Researcher: The target is bacterial hemerythrin: MKIEWTPDLAVGSPAIDDQHKELFHRVDQLLEACNQGKGRDTVGGLLKFLEEYVVTHFGTEEEYMTRFAYPKMAEHQAQHEQFVQSLAPLKEAFAKEGPGLNLVILTNRIIINWLNAHIRNVDKQLGAFLKDKL

The starting design is an 87-residue minibinder: LSEPERQLLAEMRTILELLRAFLEKGADPAEAGRLAMGNLREVFARHLRRNPDDPDAIRQGRRAFRRYMRLIRRAVREAAARRAANQ

Structure prediction before any mutation:
Amino acid sequence: MKIEWTPDLAVGSPAIDDQHKELFHRVDQLLEACNQGKGRDTVGGLLKFLEEYVVTHFGTEEEYMTRFAYPKMAEHQAQHEQFVQSLAPLKEAFAKEGPGLNLVILTNRIIINWLNAHIRNVDKQLGAFLKDKL
Amino acid sequence: LSEPERQLLAEMRTILELLRAFLEKGADPAEAGRLAMGNLREVFARHLRRNPDDPDAIRQGRRAFRRYMRLIRRAVREAAARRAANQ
């Protein structure tokens, strides 16, 4: 299964759109390493690399929301917090089982599906709000 | 189809597709089947939690769950048969 950012995901903020592209790139790297049968150290490093960027990306969006007093900030932050908490079962599965089918399924369920829904339903609203501010 | 139903079907389809890909690459059929089934149950359970008072959503989710359980079990049986035939 291939994962990539597509133009219909654009939210209209170049900084946010670039970070979304990087997020999809890091997910694709993780999945490709699993598909190639890479070992636990390589896949674990890619999982950490992805997780660290998720935190960085949420920090960027939250900084914009604070700077410009985004009316739906609390609602948006709650979704970020829920996603970070949802990474726990993915990390536990990796620690227990290493790279393999379960990690790939959980990455699809927890990360890919969430990113698509969050960008389309939540980040686009933020992007529209920011259009006149940046 | 409603967006929650569309999401449910997409997730269940993805589990089956990934299972088939791993079985084709030689994954152990019994272990791969257990992992796929466990994830299918989690996706179904989440659907029920998100739609607790919607009888149509519950019925559609249960129908999808039964369908994909059968498809997973068939994929596992076929992979096990191929493995036995090659030994």

Modeller: Every structure and outcome here is predicted, and none rests on a binding measurement.

Researcher: Are the binder swaps Lys25Asp and Ala32Arg, taken together, favourable for binding?

Modeller: No, they are predicted to be very unfavourable. Lys25, on the binder's first helix, only grazes target Asn35, and Ala32, on its second, grazes target Leu101. The variant cannot be placed reliably on the target, and neither swap can be blamed alone.

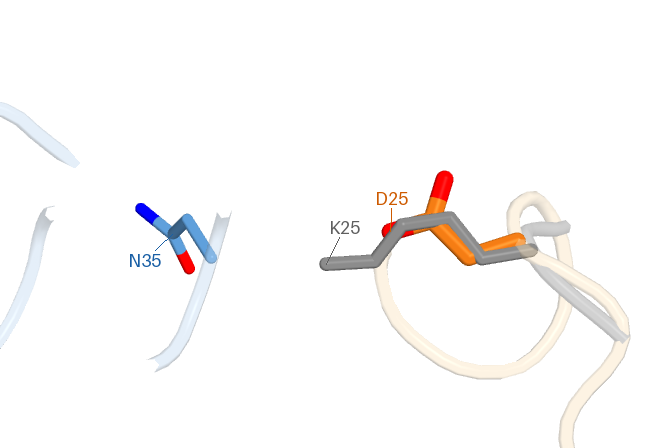
Lys25Asp is overlaid on the earlier pose near target Asn35, with the old side chain gray, the new orange and the target blue. These views use one predicted model apiece and draw its polar contacts as dashes; some don't hold up in repeat predictions, and the text doesn't count them.

Researcher: Is Leu18Phe likely to make the binder stickier?

Modeller: No, it is expected to be far less sticky. Leu18 on the first helix rests against target Val104 and Ile105, and with phenylalanine no dependable binding mode emerges. A rigid ring may fit this hydrophobic patch poorly.

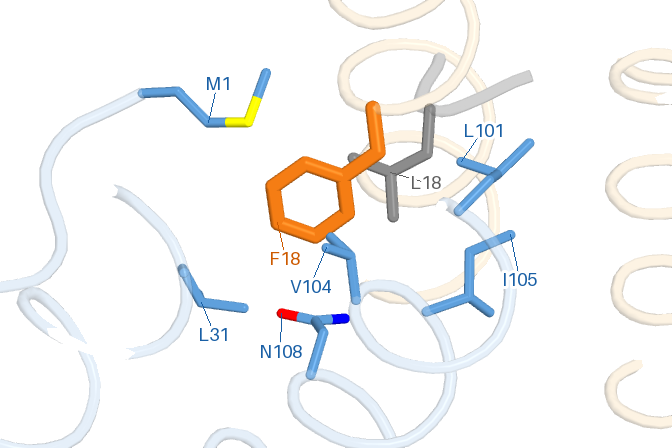
Leu18Phe is shown with target Leu101, Val104, Ile105 and Asn108.

Researcher: Does the Lys25Phe variant still hold the target as well?

Modeller: No, its predicted hold is much poorer, with no trustworthy placement. Lysine's faint contact with target Asn35 hardly explains so large a loss.

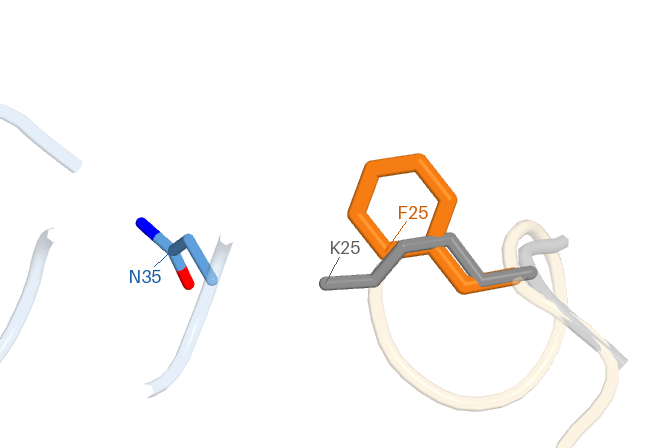
Lys25Phe is overlaid on the earlier pose beside target Asn35.

Researcher: Is a variant with Glu11Lys, Leu18Met and Phe22Tyr stronger than the best design so far?

Modeller: No, it is modelled as far weaker, with no settled position. All three original residues contact the target: Glu11 hydrogen-bonds to its Asn113, Leu18 covers its Val104 and Ile105, and Phe22 lies against its Gly100, Leu101 and Val104. The reversed charge, more flexible chain or added hydroxyl could each be responsible.

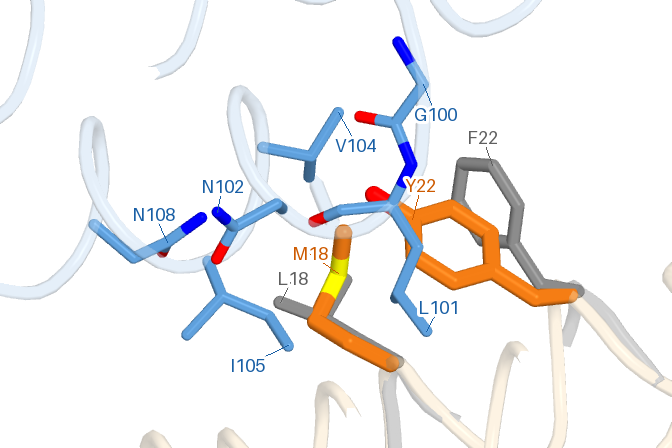
Phe22Tyr and Leu18Met are overlaid on the earlier pose near target Gly100, Leu101, Val104 and Ile105.

Researcher: Is Glu42Leu a gain or a loss for binding?

Modeller: A large predicted loss. Glu42 on the second helix lies against target Arg109, whereas the leucine variant finds no convincing fit. That positively charged neighbour probably prefers an acidic partner.

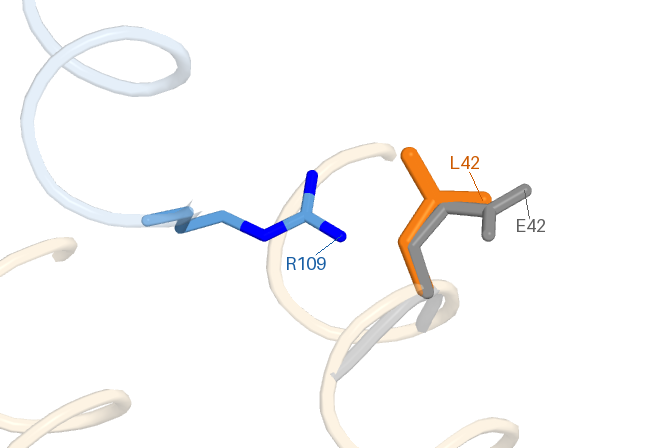
Glu42Leu is overlaid on the earlier pose beside target Arg109.

Researcher: Is Ala32Val a favourable swap?

Modeller: No, it is computed to be unfavourable. Valine makes fuller contact with target Leu101, while binder Glu42 gains a salt bridge to target Arg109 and binder Arg46 settles against that arginine. However, binder Leu35 leaves target Asn102, and binder Asn39 loses its hydrogen bond and packing with target Arg109. The extra bulk may shift the second helix.

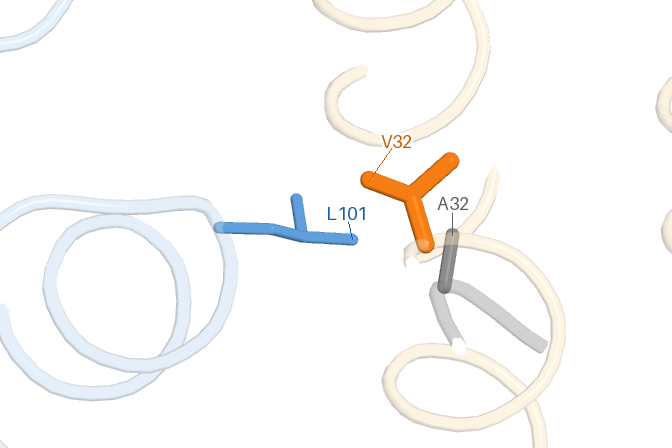
Ala32Val is shown beside target Leu101.

Researcher: Would Phe22Leu make the binder stickier?

Modeller: No, much less sticky, by prediction. The ring spans target Gly100, Leu101 and Val104, and without it the binder's placement becomes uncertain. Glycine leaves backbone exposed, which a flat ring plausibly covers better than leucine.

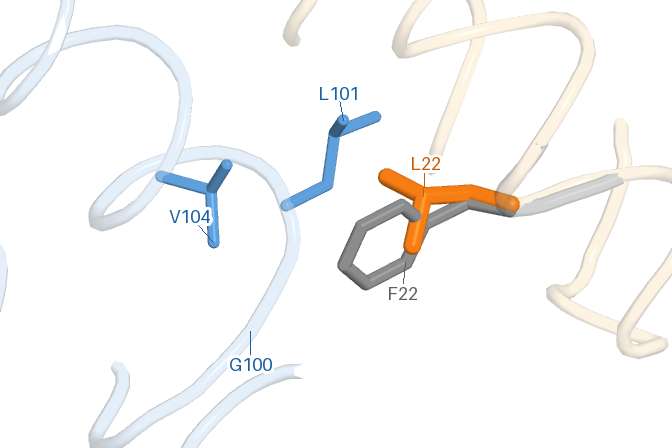
Phe22Leu is overlaid on the earlier pose near target Gly100, Leu101 and Val104.

Researcher: Does Leu18Asn preserve the binder's hold?

Modeller: No, the modelled hold is far worse, and no reliable complex results. Asparagine is about leucine's size, but its polar amide presumably suits target Val104 and Ile105 poorly. Together with Leu18Phe, this suggests that both shape and hydrophobicity matter.

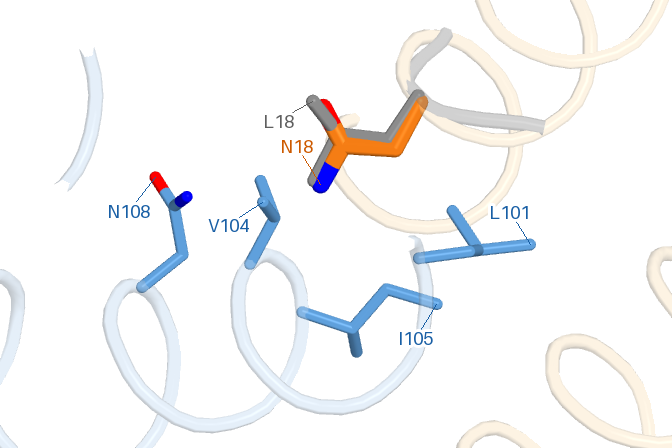
Leu18Asn is overlaid on the earlier pose near target Leu101, Val104, Ile105 and Asn108.

Researcher: Is the Gly38Arg variant stronger than the best design so far?

Modeller: Yes, it is predicted to be stronger and replaces the starting design. Glycine on the second helix makes no lasting contact, whereas arginine reaches target Glu97 to form a salt bridge. Binder Glu42 also gains one with target Arg109, though binder Asn39 stops packing against that residue. The charge pairing probably helps.

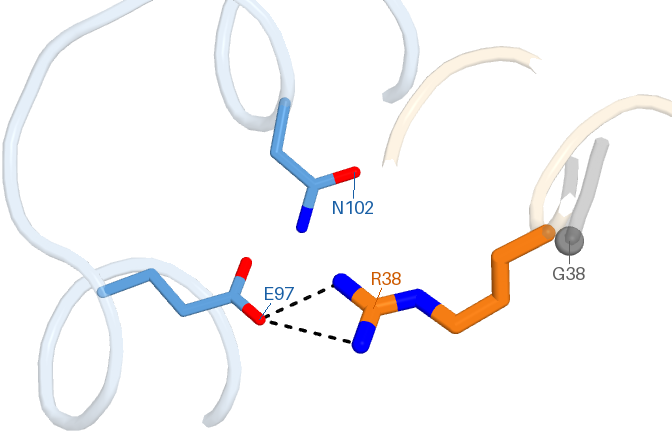
Gly38Arg is shown with target Glu97 and Asn102.

Researcher: With Arg38 in place, is Glu42Met a gain or a loss?

Modeller: A heavy computed loss. Methionine cannot keep the salt bridge to target Arg109, and the variant has no dependable placement. As with leucine, a nonpolar chain seems a poor partner for that charge.

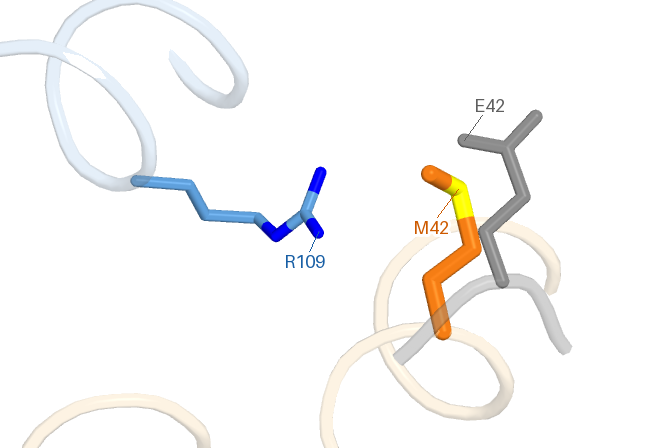
Glu42Met is shown beside target Arg109.

Researcher: Are Ala21Arg and Ala32Ser favourable together?

Modeller: Yes, the prediction is favourable, and both carry forward. Ala21 on the first helix has no stable contact, while arginine brushes target Met1 and Asn35. Ser32 grazes target Leu101 just as alanine does. Such light contacts do not explain the gain or show which swap supplies it.

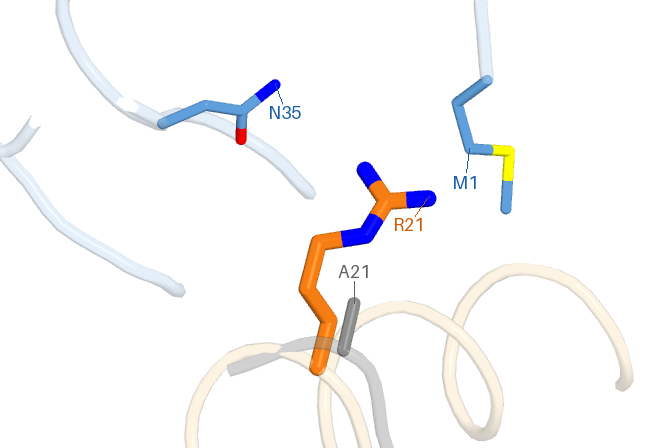
Ala21Arg is shown with target Met1 and Asn35.

Researcher: Is Arg21Thr likely to make it stickier?

Modeller: No, predicted binding is about unchanged, so Arg21 stays. Threonine gives up the glancing contacts with target Met1 and Asn35, which suggests they contribute little in this design.

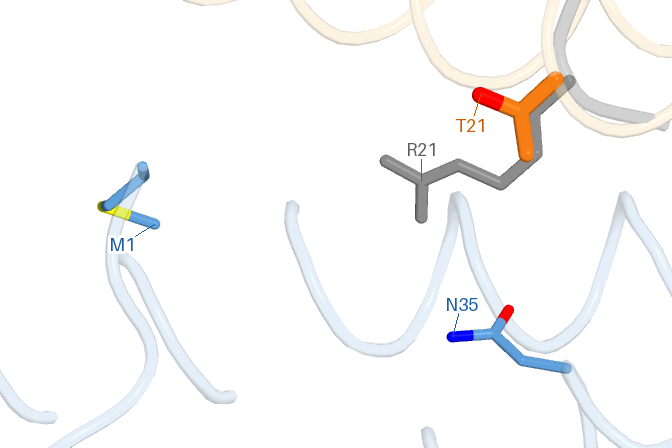
Arg21Thr is shown with target Met1 and Asn35.

Researcher: Does a variant with Ala27Asp, Asn39His and Arg50Asn hold on as well?

Modeller: Yes, it is modelled to hold even better and becomes the best design so far. His39 on the second helix keeps asparagine's hydrogen bonds to target Asn102 and Arg109 and its contact with target Ile105, while adding target Leu106. Asp27, in a loop, now skims target Leu101, and position 50 has no lasting contact either way.

Elsewhere, binder Arg21 settles against target Met1, and binder Lys25 hydrogen-bonds to the backbone of target Cys34. Histidine's polar ring plausibly suits this mixed surface, but the three swaps cannot be credited separately.

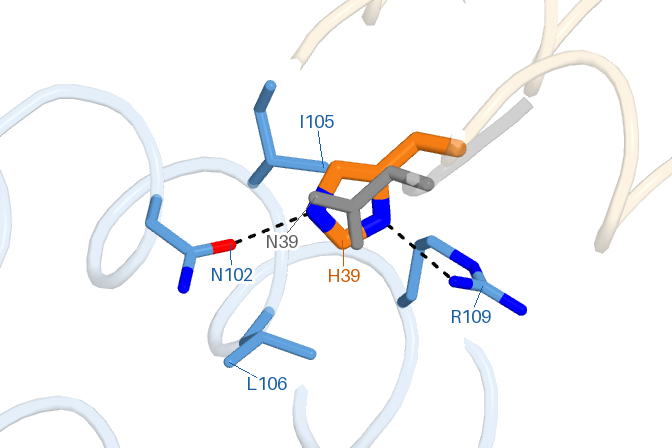
Asn39His is shown with target Asn102, Ile105, Leu106 and Arg109.

Researcher: Is the Leu19Met variant a stronger binder than that?

Modeller: No, it is computed to be roughly equivalent, so Leu19 stays. Methionine turns a marginal first-helix contact with target Leu101 into fuller packing, without evident benefit.

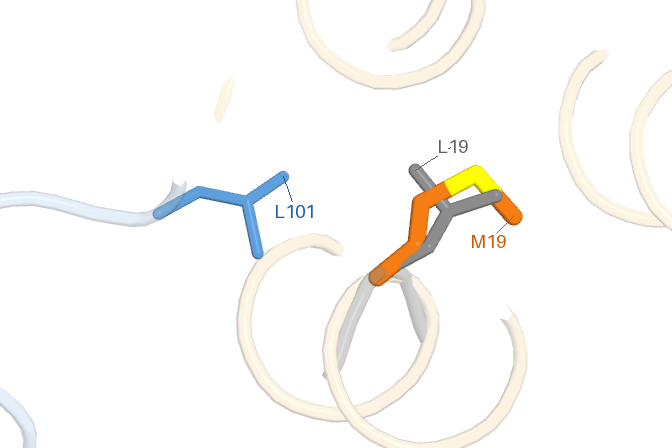
Leu19Met is shown beside target Leu101.

Researcher: Is Leu19Thr with Phe22Leu a gain or a loss?

Modeller: A large predicted loss, leaving no credible binding mode. Leu19 only skims target Leu101, whereas Phe22 covers target Gly100, Leu101 and Val104. Phe22Leu is very damaging alone, so the missing ring may be explanation enough. Threonine's share is unknown.

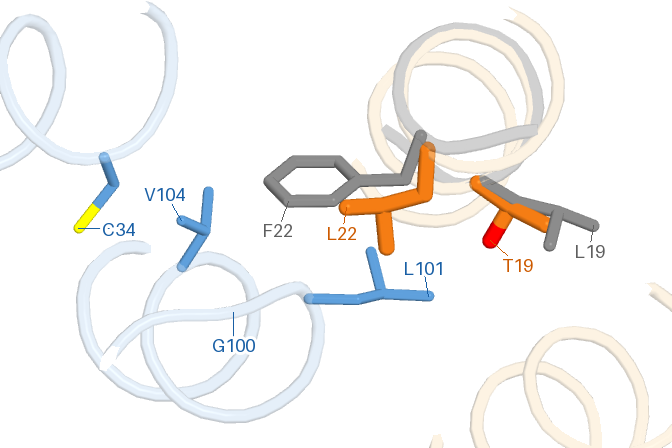
Phe22Leu and Leu19Thr are overlaid on the earlier pose near target Cys34, Gly100, Leu101 and Val104.

Researcher: Are Leu18Tyr, Glu42Gln and Val43Tyr favourable together?

Modeller: No, they are modelled as unfavourable. Tyr18 keeps leucine's contacts with target Met1 and Val104 but loses target Ile105. Around target Arg109, Gln42 offers a hydrogen bond in place of the salt bridge, Tyr43 packs as valine does, and binder His39 loses its hydrogen bond. Binder Glu17 gains contact with target Met1, apparently too little to compensate. No single swap can be blamed.

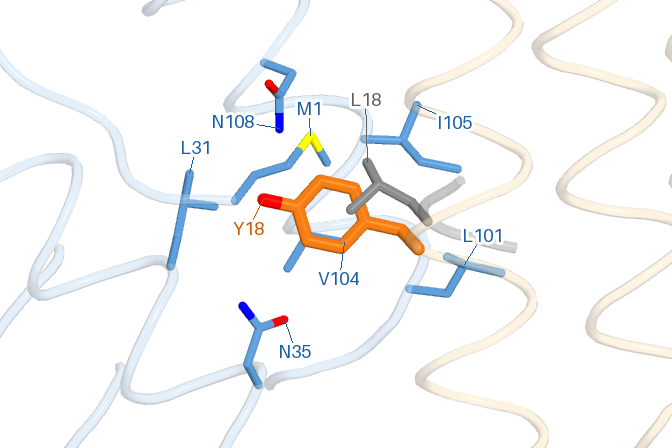
Leu18Tyr is shown with target Met1, Leu101, Val104 and Ile105.

Researcher: Which design is best overall?

Modeller: The one carrying Ala21Arg, Ala27Asp, Ala32Ser, Gly38Arg, Asn39His and Arg50Asn. It is predicted to bind far better than the start, with a confidently modelled interface.

Its sequence is: LSEPERQLLAEMRTILELLRRFLEKGDDPAESGRLAMRHLREVFARHLRNNPDDPDAIRQGRRAFRRYMRLIRRAVREAAARRAANQ

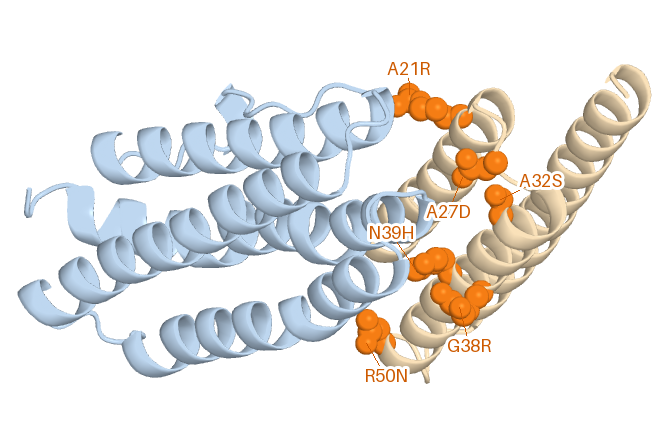
The whole final complex shows the target in pale blue and the binder in pale orange, with side chains that differ from the start as orange spheres.

Researcher: What does this target want from a binder?

Modeller: On the first helix, the predictions favour well-fitted hydrophobic side chains: Phe22 over target Gly100, Leu101 and Val104, and Leu18 against target Met1, Val104 and Ile105. Binder Glu11, Thr14 and Ile15 meet target Asn113, Asn108 and Ile105 respectively, though their individual worth is untested. Binder Lys25 supplies hydrogen bonding at target Cys34 and Asn35.

On the second helix, they favour acidic Glu42 opposite target Arg109, with Val43 packing alongside and Leu35 against target Asn102. Binder His39 combines hydrogen bonding with packing, although its benefit is not isolated. Arginine is favoured over glycine at binder position 38, but its salt bridge to target Glu97 is not among the final contacts.

The predictions argue against leucine at binder position 22, a ring or polar amide at 18, nonpolar chains at 42, phenylalanine at 25 and valine at 32. Extra packing against target Leu101, whether from position 19 or 32, brings no predicted gain.